Nanobody variants against a helical face of interleukin 34

A tryptophan flanked by acidic side chains marks the site on interleukin 34 considered here, a mostly helical surface with a hydrophobic loop at its edge. The target sequence comes from Archelosauria, and the binder is a nanobody. Every structure is predicted and every statement about binding is inferred from those predictions, with nothing measured.

Target sequence: MQRGYAPFLYFVAVLGLEAAMQKECRIIEALQNKLTYQQRLQYMKHYFPINYTVNVQFEEVLRVANITRLRDRNVGELSLRFLWLSVNSQVLLKIRAVLLEKHPAWEYTRDLCLLFDQLAEEYENCNQGNVDTNVWDVVEQVLSGDAGSSRKAVRPKALLDNCAKVMWMLPFACWDSCPPLMFPVP

Starting nanobody: QVQLVESGGGMVQPGGSLRLSCAASGFSFAVYGMHWVRRAPGKGPEWVSTIGHMGKRTYYADSVKGRFTISRDNAKNTLYLQMNSLKPEDTALYYCAKSKYRGSANPNGIDYWGQGTQVTVSS

Residues are numbered sequentially along each chain, not by an antibody scheme. All three of the nanobody's binding loops, or CDRs, meet the target. In CDR1, Ser28 hydrogen-bonds to target Glu140, and Val31 rests on target Trp136. In CDR2, the backbone of His53, Met54, Lys56 and Arg57 hydrogen-bonds to target Glu124, while Thr50 and Tyr59 touch target Phe183. CDR3 places Arg102 against Trp136 and Pro107 against Phe183. This design is the current lead until a variant improves on it, and each variant is made from the lead of the moment.

V31Y, in CDR1, makes the modelled interaction much weaker. Valine lies against target Trp136 and Glu140, whereas the tyrosine variant cannot be placed reliably on the target. A phenol ring is probably too large for the space that the short, branched valine occupies.

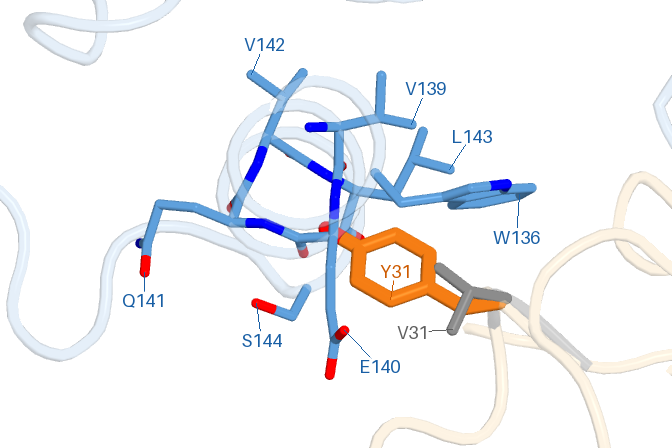
V31Y is overlaid on the earlier pose, with the old side chain gray, the new one orange, and target residues including Trp136 and Glu140 blue. In every panel, a dashed line is a polar contact in that particular model; the description keeps to bonds found in a majority of the models.

K56A, in CDR2, leaves predicted binding about the same and is not kept. The salt bridge to target Asp117 disappears, but alanine still touches Glu121 and keeps the backbone hydrogen bond to Glu124. Binder Gly55 gains a backbone bond to Glu124 as Arg57 loses one, and binder Thr50 and Pro107 leave target Phe183. The salt bridge appears dispensable.

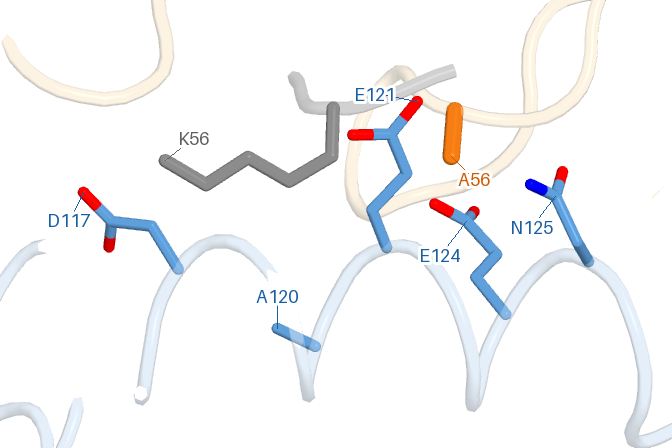
K56A is shown with target Asp117, Glu121 and Glu124.

G103L, in CDR3, gives a far poorer predicted binder. Glycine only grazes target Asn127, Gln128 and Trp136, yet with leucine no dependable complex emerges. A residue with little contact can still matter, here perhaps by leaving room or by allowing a particular backbone bend.

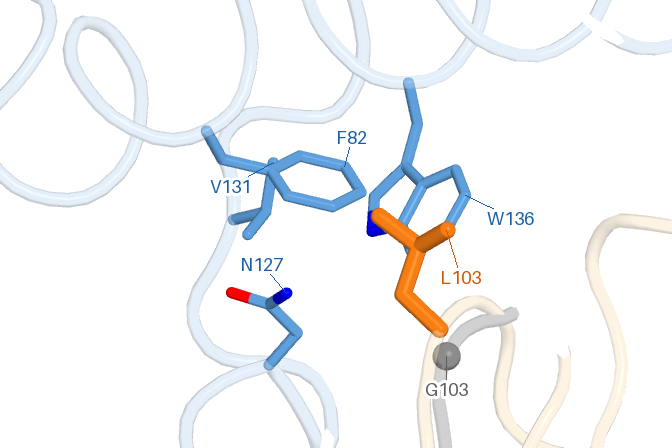
G103L is overlaid on the earlier pose beside target Phe82, Asn127 and Trp136.

For R102Y, in CDR3, the predicted effect is strongly negative. Arginine lies along target Trp136 and forms salt bridges with Asp137 and Glu140. Tyrosine could offer the tryptophan an aromatic face but has no positive charge for the acids, which may be why the variant finds no settled pose.

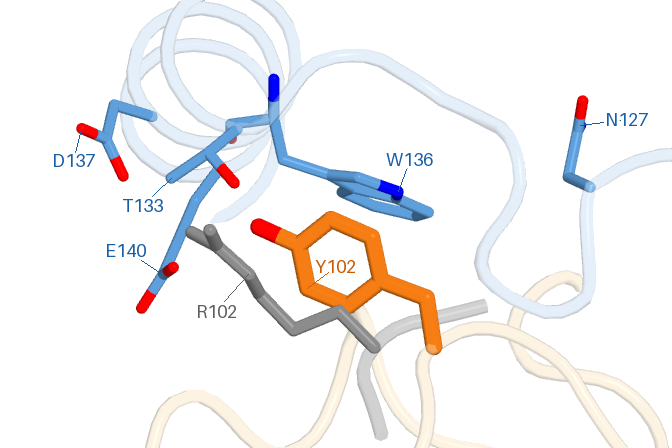
R102Y is overlaid on the earlier pose with target Trp136, Asp137 and Glu140.

With G52I, in CDR2, the modelled interaction gets weaker. Glycine sits just within reach of target Glu124, and isoleucine leaves the nanobody's placement uncertain. A branched side chain plausibly disturbs the neighboring stretch of backbone that holds this glutamate.

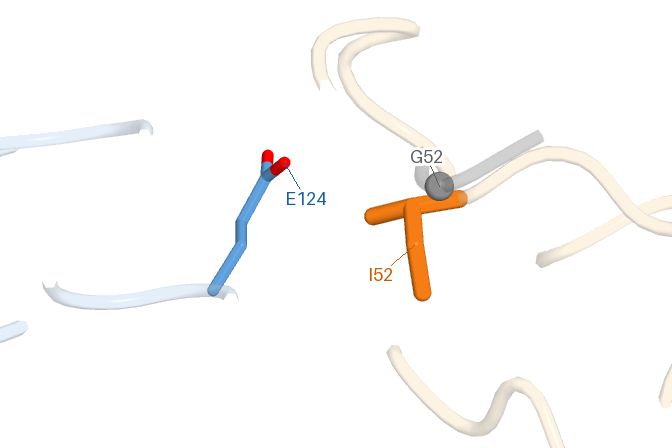
G52I is shown next to target Glu124.

A30E/G103H, spanning CDR1 and CDR3, is a much poorer predicted binder. In the lead, Ala30 brushes target Leu143 and Gly103 lies near target Trp136; the variant has no trustworthy pose. Crowding at position 103 would agree with G103L, but the two edits' effects cannot be separated.

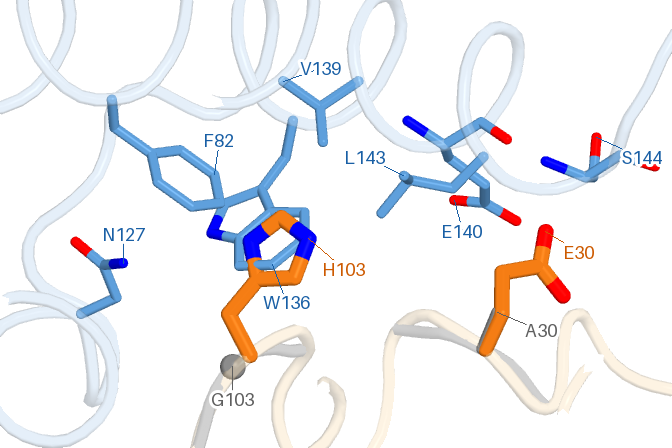
A30E/G103H is overlaid on the earlier pose among target Asn127, Trp136, Glu140 and Leu143.

A105I, in CDR3, makes the modelled interaction stronger, and this variant becomes the current lead. Alanine scarcely reaches target Gln128 and Phe183, whereas isoleucine settles against Gln128. The larger side chain seems to cover surface that a methyl group leaves open.

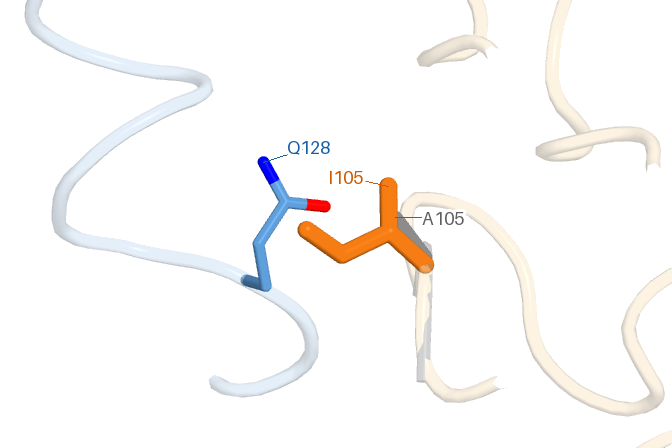
A105I is shown beside target Gln128.

The predicted effect of K56Y, in CDR2, is neutral, so the lead keeps lysine. Tyrosine gives up the salt bridge to target Asp117 and lies against Ala120, Glu121 and Glu124, with a backbone hydrogen bond to Glu124. The pose shifts, and binder Arg57 loses its salt bridge to Glu121 and its backbone bond to Glu124. Position 56 evidently accepts quite different side chains.

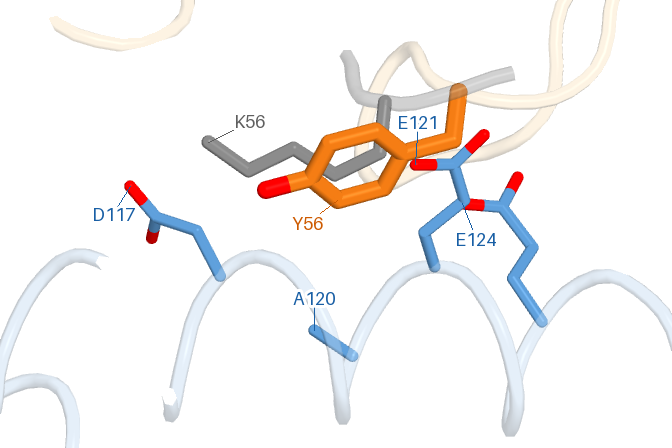
K56Y is shown with target Asp117, Ala120, Glu121 and Glu124.

R57A, in CDR2, gives a far better predicted binder and joins A105I in the current lead. Arginine forms a salt bridge with target Glu121 and a hydrogen bond with Asn125. Alanine loses both, but sits against Glu124 and retains the backbone bond to it. Binder Tyr59 now hydrogen-bonds to Asn125 and binder Ala30 meets target Leu143, although binder Lys56 no longer rests on Glu124. The contacts alone do not explain so large a gain; the small side chain may let the loop seat more comfortably.

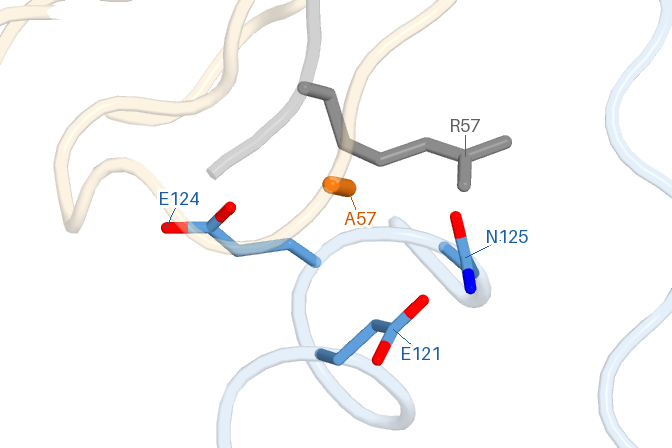
R57A is shown with target Glu121, Glu124 and Asn125.

With I105T, in CDR3, the modelled interaction is essentially unchanged, and isoleucine stays. In the current lead Ile105 touches target Leu181, while threonine instead hydrogen-bonds to Gln128 through both side chain and backbone. Polar contact apparently compensates for the lost hydrophobic one.

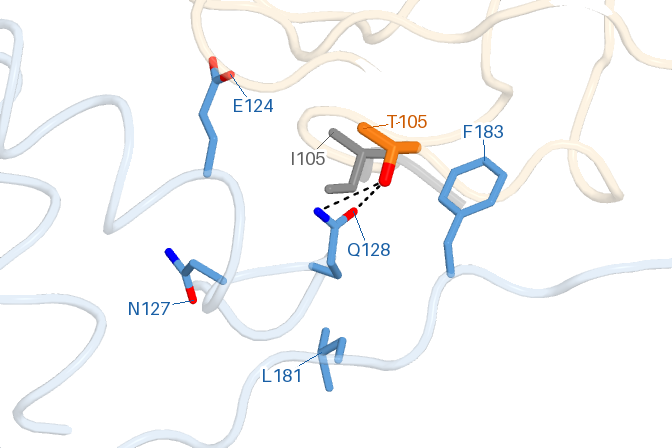
I105T is shown near target Gln128, Leu181 and Phe183.

R102Y/S104T, in CDR3, has a large negative predicted effect. Binder Ser104 has no lasting target contact, whereas Arg102 engages target Trp136, Asp137 and Glu140, and the variant has no reliable pose. Since R102Y alone behaves similarly, loss of the arginine is the likely cause.

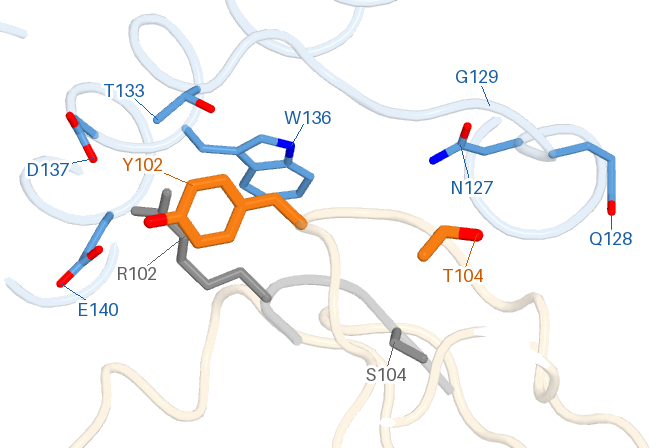
R102Y/S104T is shown with target Gln128, Trp136, Asp137 and Glu140.

V31I, in CDR1, is a poorer predicted binder. Isoleucine keeps valine's contacts with target Trp136 and Glu140 and adds Leu143, so no lost contact accounts for the decline. Taken with V31Y, the result suggests a close fit in which even one extra carbon is unwelcome.

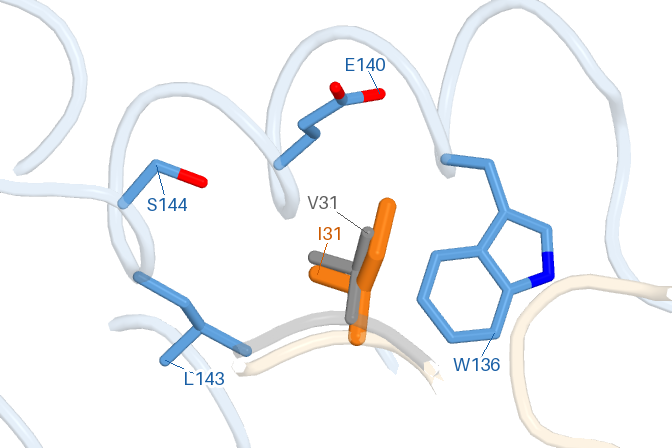
V31I is shown against target Trp136, Glu140 and Leu143.

S28R, in CDR1, weakens the modelled interaction greatly. Arginine touches target Glu140 and Ser144, but loses serine's hydrogen bond to Glu140 and forms no salt bridge in its place. Binder Ala30 also parts from target Leu143. A complementary charge seems of little use when its geometry does not suit the site.

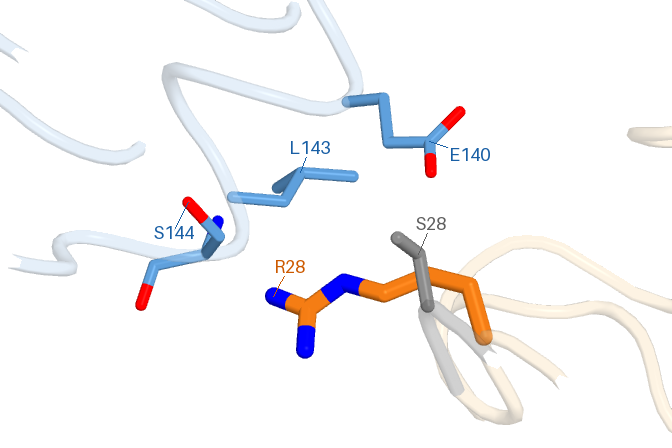
S28R is shown with target Glu140, Leu143 and Ser144.

For G103M, in CDR3, the predicted effect is sharply negative. Glycine makes only glancing contact with target Trp136, and the methionine variant cannot be positioned with confidence. Even a flexible, unbranched side chain fares badly, supporting the inference that this position needs glycine's size or backbone freedom.

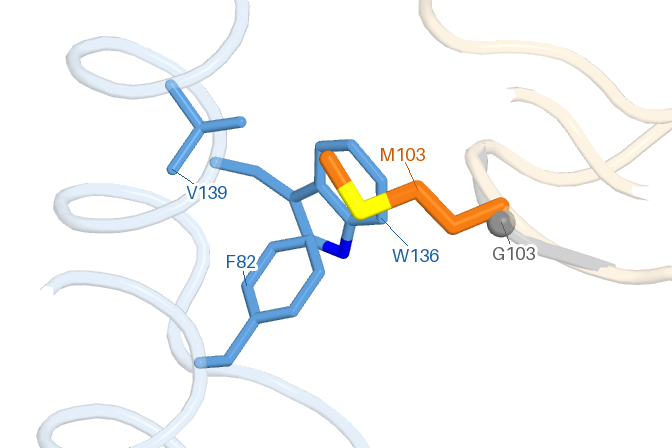
G103M is overlaid on the earlier pose beside target Phe82, Trp136 and Val139.

N108L, in CDR3, makes no appreciable difference to predicted binding and is not carried forward. Leucine rests on target Pro184, which asparagine only skims, while binder Ala30 loses contact with target Leu143. The changes may offset each other, or both may be minor.

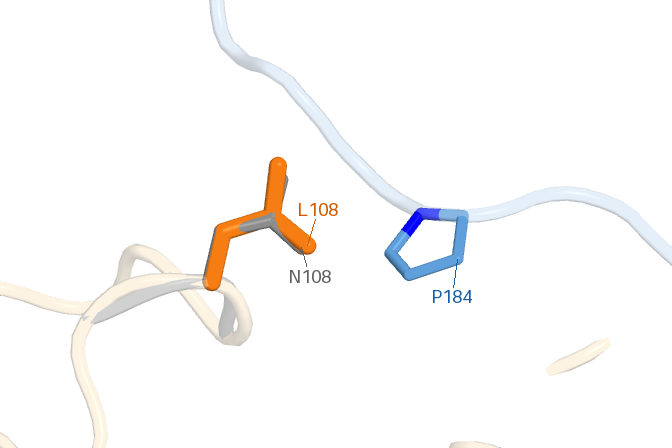
N108L is shown beside target Pro184, with the earlier binder overlaid on the new pose.

H53Y/I105A, spanning CDR2 and CDR3, gives a weaker modelled interaction. Tyrosine keeps histidine's contacts with target Phe82 and Trp136 and its backbone bond to Glu124, and adds packing against Glu124 and Leu143. Alanine at 105 gives up target Leu181 and hardly reaches Gln128. Elsewhere, binder Arg102 gains a hydrogen bond to the backbone of target Thr133, while binder Ala30 and Lys56 lose target Leu143 and Ala120, respectively. Undoing A105I plausibly contributes, but the effect of H53Y alone is unknown.

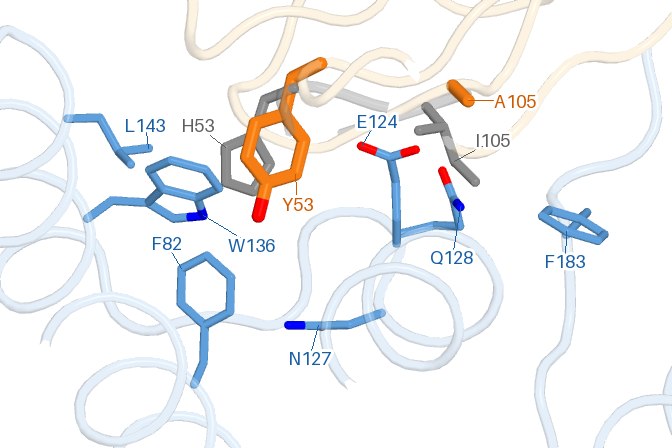
H53Y/I105A is shown among target Phe82, Glu124, Gln128, Trp136 and Leu143.

With S28T, in CDR1, predicted binding holds level, and the lead retains serine. Threonine preserves the hydrogen bond and packing with target Glu140, and binder Met54 picks up contact with target Phe82. The contrast with S28R suggests that a small hydroxyl-bearing residue suits this position.

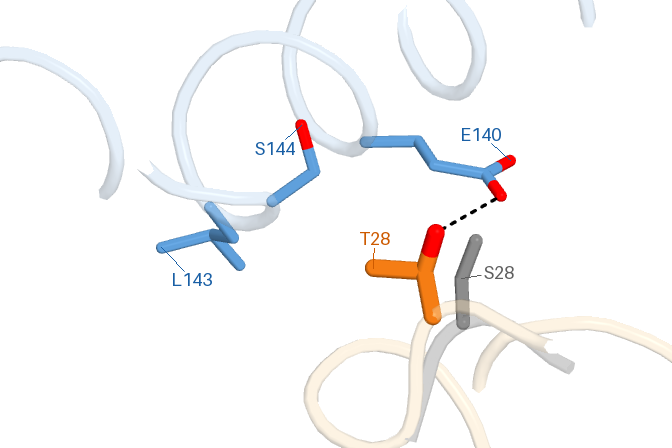
S28T is shown with target Glu140, Leu143 and Ser144.

S104D/G109D, in CDR3, is a better predicted binder and becomes the current lead. Neither position touches the target consistently before or after, so direct contacts do not explain the gain. An effect on loop shape or charge is possible, and neither edit can be credited alone.

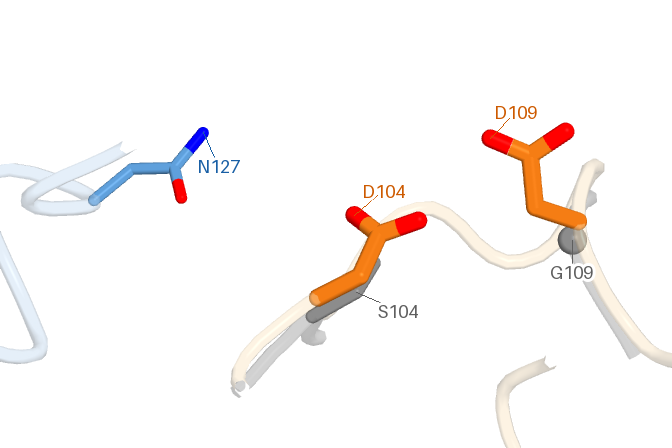
S104D/G109D is shown with target Asn127.

The best design overall carries R57A/S104D/A105I/G109D. It is a far better predicted binder than the start, and its interface is modelled with confidence.

Final nanobody: QVQLVESGGGMVQPGGSLRLSCAASGFSFAVYGMHWVRRAPGKGPEWVSTIGHMGKATYYADSVKGRFTISRDNAKNTLYLQMNSLKPEDTALYYCAKSKYRGDINPNDIDYWGQGTQVTVSS

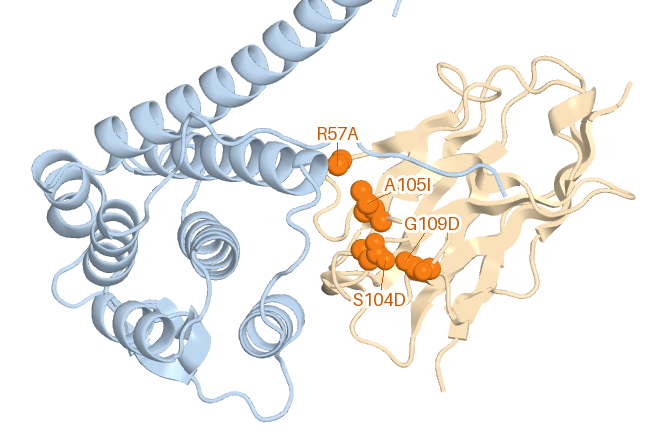
The final complex is shown with the target pale blue, the binder pale orange, and the side chains of R57A/S104D/A105I/G109D as orange spheres.

The predictions favor a binder that surrounds target Trp136 closely and pairs with the acids beside it. On the nanobody, this means arginine at 102 for target Asp137 and Glu140, valine at 31 against the tryptophan, and serine or threonine at 28 to hydrogen-bond to Glu140. CDR2 holds target Glu124 through its backbone and does better with alanine than arginine at 57, while position 56 accepts lysine, alanine or tyrosine. Binder Trp47, Thr50, Tyr59, Ile105 and Pro107 cover the target's hydrophobic loop around Phe183, although threonine serves about as well at 105. Aspartates at binder positions 104 and 109 are favored as a pair. The changes to avoid, by these predictions, are bulky replacements for binder Gly52 and Gly103, larger residues at 31, arginine at 28 and tyrosine in place of Arg102.